# Side-chain preferences of a minibinder against a Vagococcus 2'-5' RNA ligase family protein

The target was a 2'-5' RNA ligase family protein from Vagococcus. The site combined several strands, their neighbouring loops and a short helical stretch, and the binder was a helical miniprotein of 64 residues. No binding measurements entered this work; all structures and outcomes were predicted.

Target sequence: MIILKRSLLWLPEFVEDEKVQQLRLHYDPLGSKIGPHLTFVFPFESPLTNEAIIGHMAHVLETVQPFEVVFSGVTGDWPSGYLYLNVKKGNDQLIALHDQLYQGLLSPYLWRECHYLPHITLGKTDDYEVFQEVLAKTQQWQPSYTINLQSIVLETIAEDQSSVIEYVHYLGDPC

Starting binder sequence: MFDYDAAERFARERYRNKEITSIEEAFEQVVEKFGYDPRIIKVLFELAKDNPELMAEYHDYKMR

This is the structural model for those sequences.
Amino acid sequence: MIILKRSLLWLPEFVEDEKVQQLRLHYDPLGSKIGPHLTFVFPFESPLTNEAIIGHMAHVLETVQPFEVVFSGVTGDWPSGYLYLNVKKGNDQLIALHDQLYQGLLSPYLWRECHYLPHITLGKTDDYEVFQEVLAKTQQWQPSYTINLQSIVLETIAEDQSSVIEYVHYLGDPC
Amino acid sequence: MFDYDAAERFARERYRNKEITSIEEAFEQVVEKFGYDPRIIKVLFELAKDNPELMAEYHDYKMR
Repeated sequence: MIILKRSLLWLPEFVEDEKVQQLRLHYDPLGSKIGPHLTFVFPFESPLTNEAIIGHMAHVLETVQPFEVVFSGVTGDWPSGYLYLNVKKGNDQLIALHDQLYQGLLSPYLWRECHYLPHITLGKTDDYEVFQEVLAKTQQWQPSYTINLQSIVLETIAEDQSSVIEYVHYLGDPC
Repeated sequence: MFDYDAAERFARERYRNKEITSIEEAFEQVVEKFGYDPRIIKVLFELAKDNPELMAEYHDYKMR
């Protein structure tokens, strides 16, 4: 039995000199392992086949159309040390997709003890002074990005935390 | 049939005896002893809930 660690996520397309990825490369341990991303289904270990998960995605997303998302505002959580770029527009639609993707096949993996807030992780640190430094930088920066959600990705997470893209589902495509 | 209570007791005992030292080790040993079940994530949460250093690791283990 082969057990793989997977997630379902969005990889928003930022411009190449984007401050989001520049911050992540400096402050996020995952910065060099995966680009900026918003997670719908959090990492889960499962013997489910890629074919089964892909079929589930195709079924859930069959009637879902692309929509506009605005990323704006940076907050953090201490003592966990996570720093987030938040969502302002499209938030309810992203939450609905999260809920829908966790129906049926993936419902055993839903972690109900964790509140879902759509976001992009900018960093993770155990050092409170670094945490405060990043918050100050991002308050002066005042990020705002409008990006259409056009696809949702199935990834396998390797032991070194790197991302292996297994499947890309494009929203709005005719079946 | 997955015995959730037995798996939880097993993981707690091994952690106490330092035979499990991480969330990843806990997952591996529970799968080896009891077989795979989606409810193993709940076993890992219960182990982490009483052990602050594991709780931090559990969050990182689950976060992407």

Each variant was built on the running best, initially the starting design, and compared with it. Substitutions, which always refer to the binder, were carried forward only if the variant was predicted to be better.

## The binder's C-terminus and central loop

Predicted affinity after H59W and R64N was greatly reduced. The binder's His59, in helix 4, had made no steady contact. Its terminal Arg64 had lain against the target's Ile34, Pro43 and Ile157, formed a salt bridge with Glu155, and made hydrogen bonds involving backbone with Thr39 and Gln161. The variant could not be placed reliably. Asparagine lacks arginine's reach and charge, a plausible cause, although the new tryptophan may have contributed.

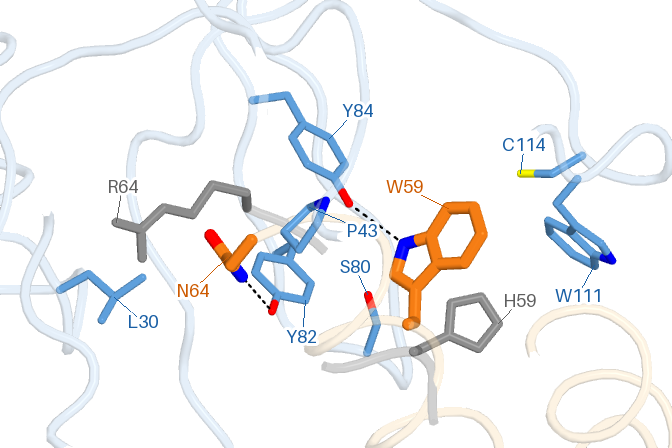
R64N and H59W near target Pro43, Tyr82 and Trp111, with old side chains gray, new ones orange and target residues blue. Each close-up shows one of several predicted models, with close polar atoms joined by dashes; the text follows the consensus of the predictions, so the two can differ.

Following Y36F and Y58Q, the binder was expected to bind far less tightly. Its loop residue Tyr36 had nestled among the target's Met1, Ile3, Glu45, Ser46 and Pro47, hydrogen bonding to Tyr109 and the Glu45 backbone. Its Tyr58, in helix 4, had rested on target Trp111. No dependable complex emerged, and either the missing hydroxyl at 36 or the missing ring at 58 could have been responsible.

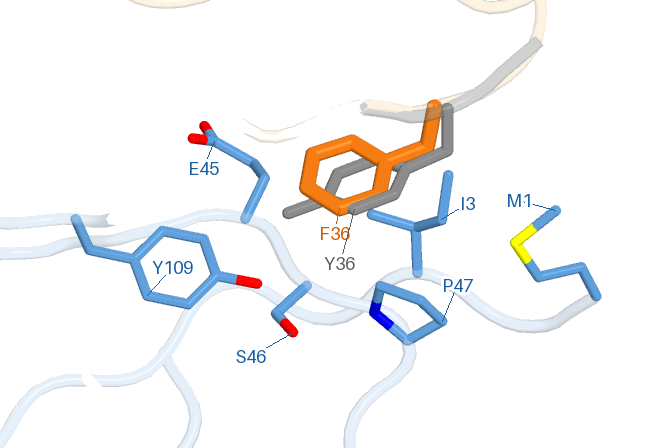
Y36F, laid onto the earlier design's pose, with target Ile3, Glu45, Pro47 and Tyr109.

## The surface around target Tyr109 and Trp111

The F45P variant, modelled with the target, was seemingly a weaker binder. The binder's Phe45, in helix 3, had leaned on target Trp111 and Glu113, whereas the variant's placement was uncertain. Proline removes both the ring and a backbone hydrogen-bond donor, so helix distortion may have mattered as much as lost packing.

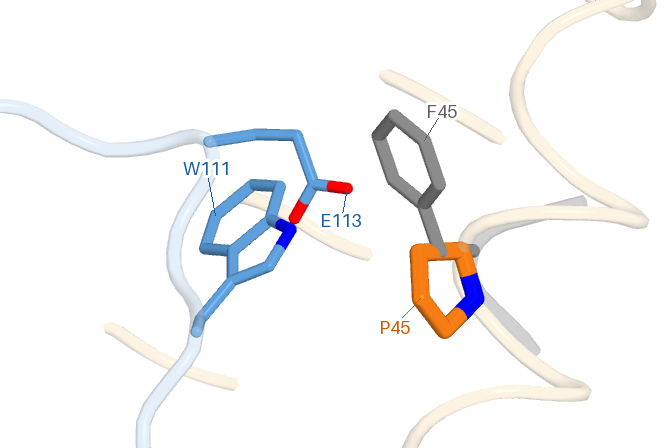
F45P beside target Trp111 and Glu113.

When K62L was made, predicted binding stayed about level. Leucine in helix 4 met target Trp111 as lysine had, suggesting that this contact did not need a positive charge.

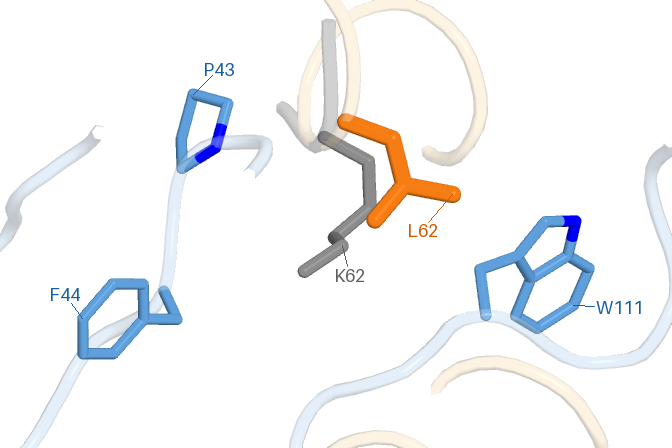
K62L with target Pro43, Phe44 and Trp111.

Under P38S, the computed affinity hardly moved. Serine in helix 3 retained proline's contacts with target Pro108 and Tyr109, so a small polar residue apparently served equally well.

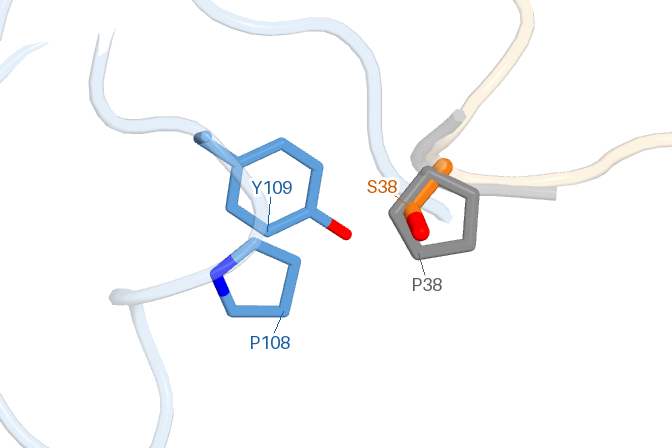
P38S next to target Pro108 and Tyr109.

With F27H and F45L, the binder was predicted to underperform the running best. Its Phe27, in helix 2, had covered target Ile3 and Glu45, while its Phe45 had adjoined Trp111 and Glu113. The former became more polar and the latter lost its ring, but without a trustworthy model of the complex, neither could be singled out.

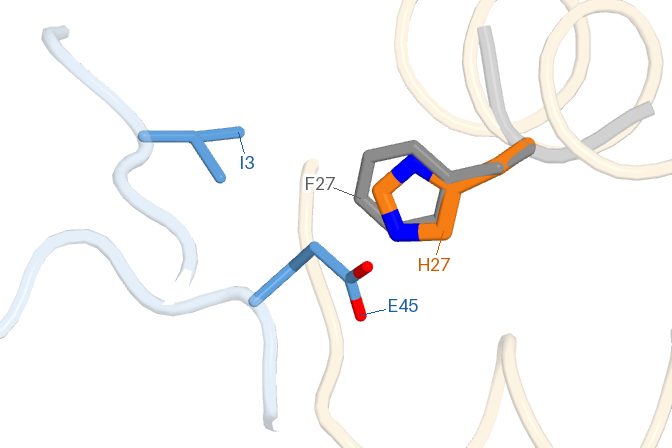
F27H with target Ile3 and Glu45.

Modelled affinity after F45R and D60A was reduced. Besides replacing the ring beside target Trp111, the pair removed the helix 4 aspartate that had hydrogen bonded to target Tyr82 and formed a salt bridge with Lys124. Arginine might in principle have paired with target Glu113, but the binding arrangement was unresolved and the cause remained open.

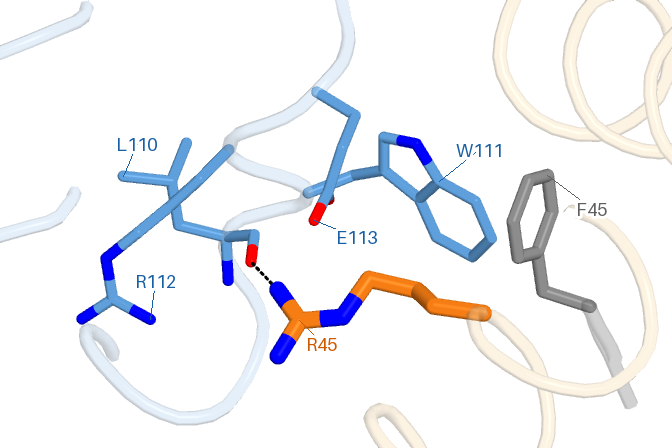
F45R near target Trp111, Arg112 and Glu113.

## Helix 2 and the region around target Ile3

Following V31M and H59D, the binder was expected to bind about as tightly as the running best. Methionine in helix 2 only grazed target Ile3, as valine had, and the new aspartate brushed target Tyr82. The binder's Phe27 lost its contact with Ile3 at no evident net cost. Both substituted positions appeared peripheral.

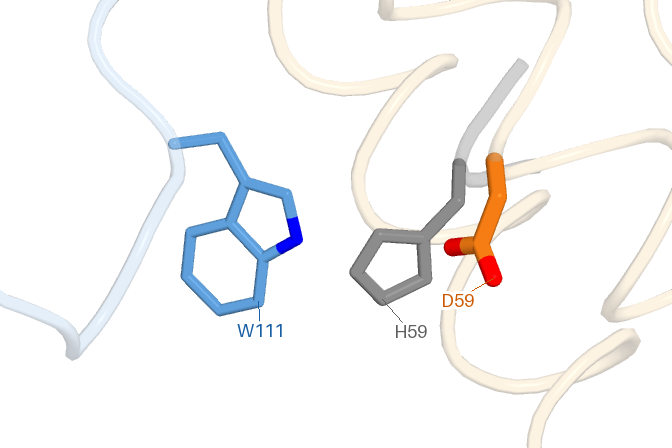
H59D with target Trp111.

In the model, the F27G variant appeared to be a much weaker binder. Glycine left no side chain to meet target Ile3 and Glu45, and the binder found no well-defined position. Lost packing was a likely cause, perhaps compounded by glycine's poor helix propensity.

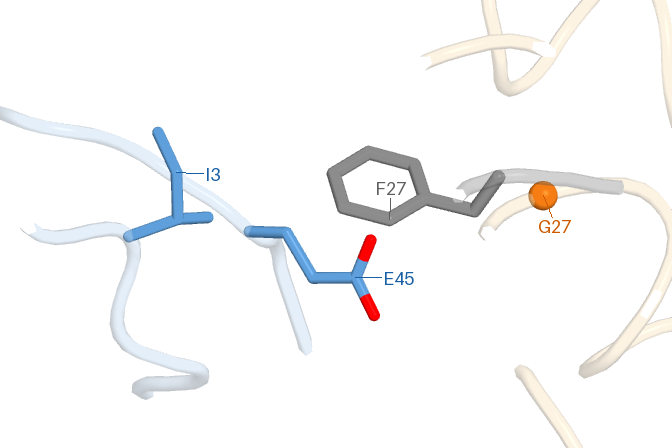
F27G beside target Ile3 and Glu45.

When Y36H and F45K were made together, predicted binding was essentially unchanged. Histidine kept the hydrogen bond to the target's Glu45 backbone and lay against Ile3, Pro47 and Tyr109, but gave up Met1, Ser46 and the hydrogen bond to Tyr109. Lysine left target Trp111 and formed a salt bridge with Glu113. A ring able to donate a hydrogen bond thus seemed adequate at 36, although the salt bridge may have masked a loss.

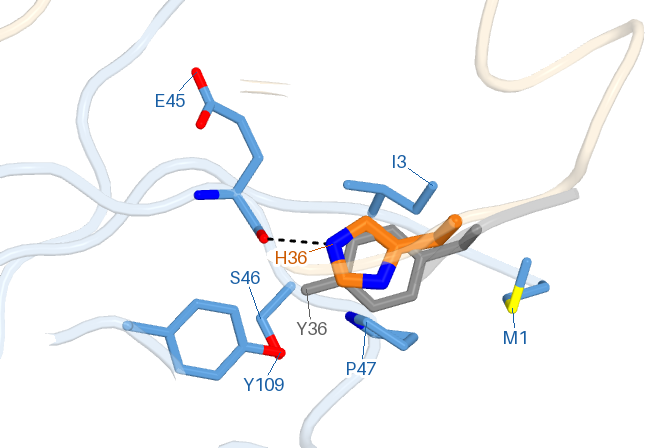
Y36H among target Ile3, Glu45, Pro47 and Tyr109.

Under F27I, the computed affinity fell sharply. No credible arrangement replaced the one in which phenylalanine met target Ile3 and Glu45. Since isoleucine is also nonpolar, the position probably required phenylalanine's size and flat shape as well, whether for the interface or for the binder's own fold.

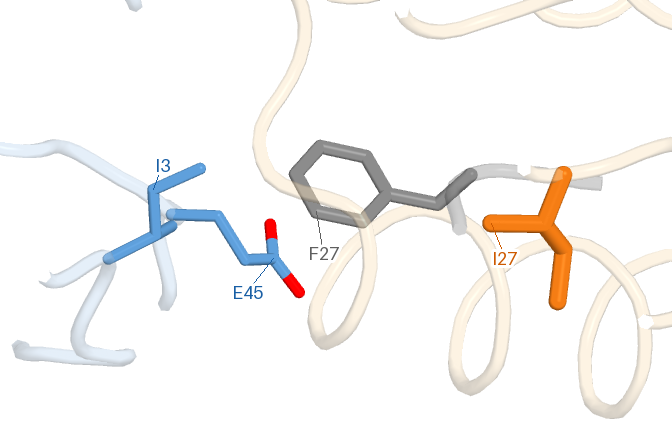
F27I, laid onto the earlier design's pose, with target Ile3 and Glu45.

## Helix 4 and the tail

With K62M, the binder was predicted to perform much like the running best. Methionine took over lysine's contact with target Trp111, echoing the tolerance seen with leucine.

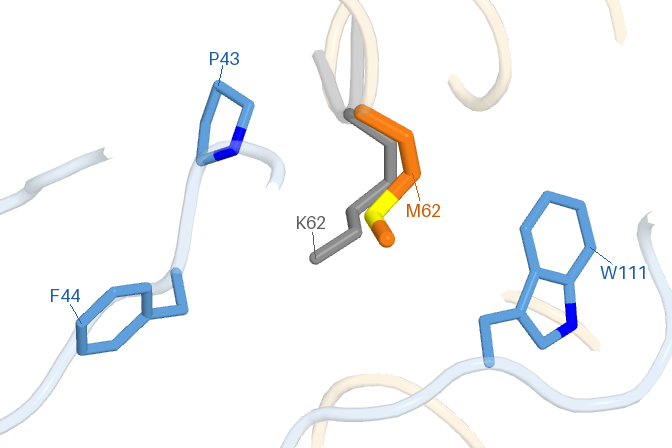
K62M with target Pro43, Phe44 and Trp111.

Predicted affinity after R64Q was greatly reduced, and the complex could no longer be modelled with confidence. Glutamine can form hydrogen bonds, but it cannot make a salt bridge with target Glu155 and offers less length to lay along Ile34, Pro43 and Ile157. This single substitution suggested that losing arginine could also have sufficed to explain the earlier R64N and H59W result.

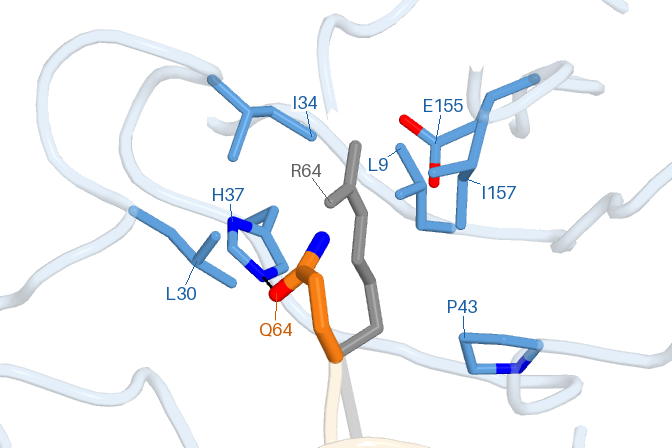
R64Q among target Ile34, Pro43, Glu155 and Ile157.

Following Y58F and K62R, the binder was expected to bind more tightly, and this variant became the running best. Phenylalanine touched target Trp111 more lightly than tyrosine had, while arginine rested on it like lysine. These contacts did not explain the gain, and neither substitution could be credited alone.

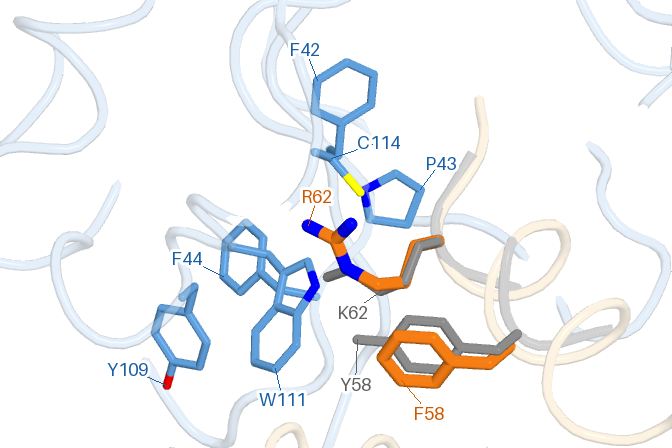
K62R and Y58F near target Pro43, Tyr109 and Trp111.

Modelled in complex, the D60E and R62A variant was seemingly a stronger binder, and both substitutions were kept. Glutamate lost aspartate's hydrogen bond to target Tyr82, which the binder's Met63 also left, while alanine still reached Trp111. In helix 3, the binder's Ile41 gained contact with target Tyr109, and its Lys49 formed a salt bridge with Glu113, though its Glu46 also approached that like charge. The smaller side chain at 62 may have let the binder settle differently, but its effect was not isolated.

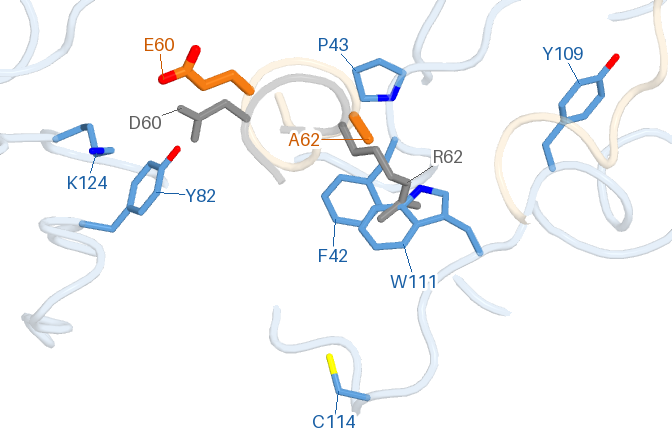
R62A and D60E with target Tyr82, Trp111 and Lys124.

## Along helices 3 and 4

When F45M and E46R were made, predicted binding dropped steeply. Methionine kept contact with target Trp111 but not Glu113. Arginine removed the like-charge pairing with Glu113 yet found no steady partner. The binder's Ile41 lost target Tyr109 and Trp111, and its Lys42 lost Trp111, suggesting that poorer seating of helix 3 outweighed any electrostatic relief. The pair was discarded.

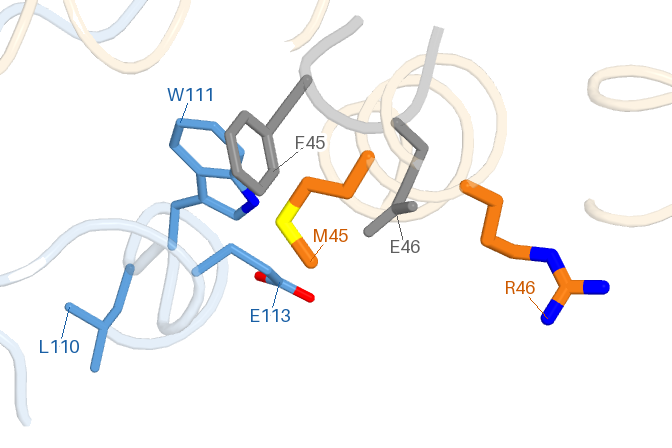
F45M and E46R beside target Leu110, Trp111 and Glu113.

Under E57S, the computed affinity rose, and the substitution was carried forward. Neither glutamate nor serine at this helix 4 position contacted the target steadily, but the binder's His59 now rested on target Tyr82. The benefit was presumably indirect, perhaps through a small shift of the helix or the removal of negative charge.

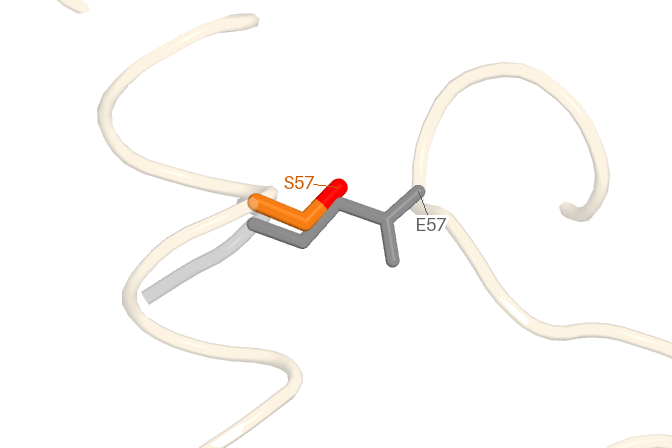
E57S, with no target residue close enough to be drawn.

With I41F, the binder was predicted to fall far short of the running best. Isoleucine in helix 3 had bridged target Tyr109 and Trp111; phenylalanine met Tyr109 and Glu45 instead. Further away, the binder's His59 lost target Tyr82, its Met63 lost Phe42, and its Arg64 lost a backbone hydrogen bond to His37. The larger ring probably displaced the binder enough to loosen its tail.

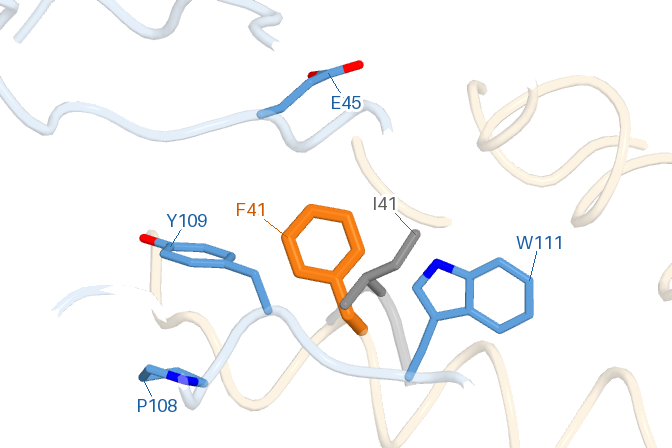
I41F among target Glu45, Pro108, Tyr109 and Trp111.

## The interface as a whole

The best design carried E57S, Y58F, D60E and K62A, the last reached by way of arginine. It was predicted to be far better than the start, with a confidently modelled interface.

Final binder sequence: MFDYDAAERFARERYRNKEITSIEEAFEQVVEKFGYDPRIIKVLFELAKDNPELMASFHEYAMR

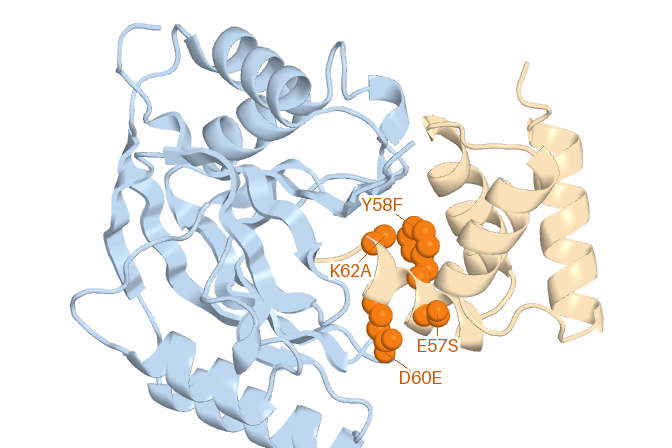
The final complex, with the target pale blue, the binder pale orange and side chains that differ from the start as orange spheres.

The predictions favored a binder with a long, positive arginine at 64 to reach target Glu155, phenylalanine at 27 beside Glu45, and isoleucine at 41 between Tyr109 and Trp111. Position 36 appeared to suit a hydrogen-bonding ring, tyrosine or possibly histidine. Binder Tyr61 also hydrogen bonded to target Glu45, but was never varied.

Around target Trp111, the favored design placed binder Phe45, Phe58 and Ala62, with Lys49 pairing with nearby Glu113. Lysine at 45 was tolerated alongside Y36H, and position 62 accepted varied side chains. Serine was preferred to glutamate at 57, while the target's Tyr82 and Lys124 did not appear to need an acidic partner at 60.

The predictions argued against glycine or isoleucine at 27, a bulky ring at 41, proline at 45 and neutral amides at 64. They also cautioned against judging a charge in isolation, since the variant that relieved the apparent repulsion at target Glu113 lost packing along helix 3 and fared much worse.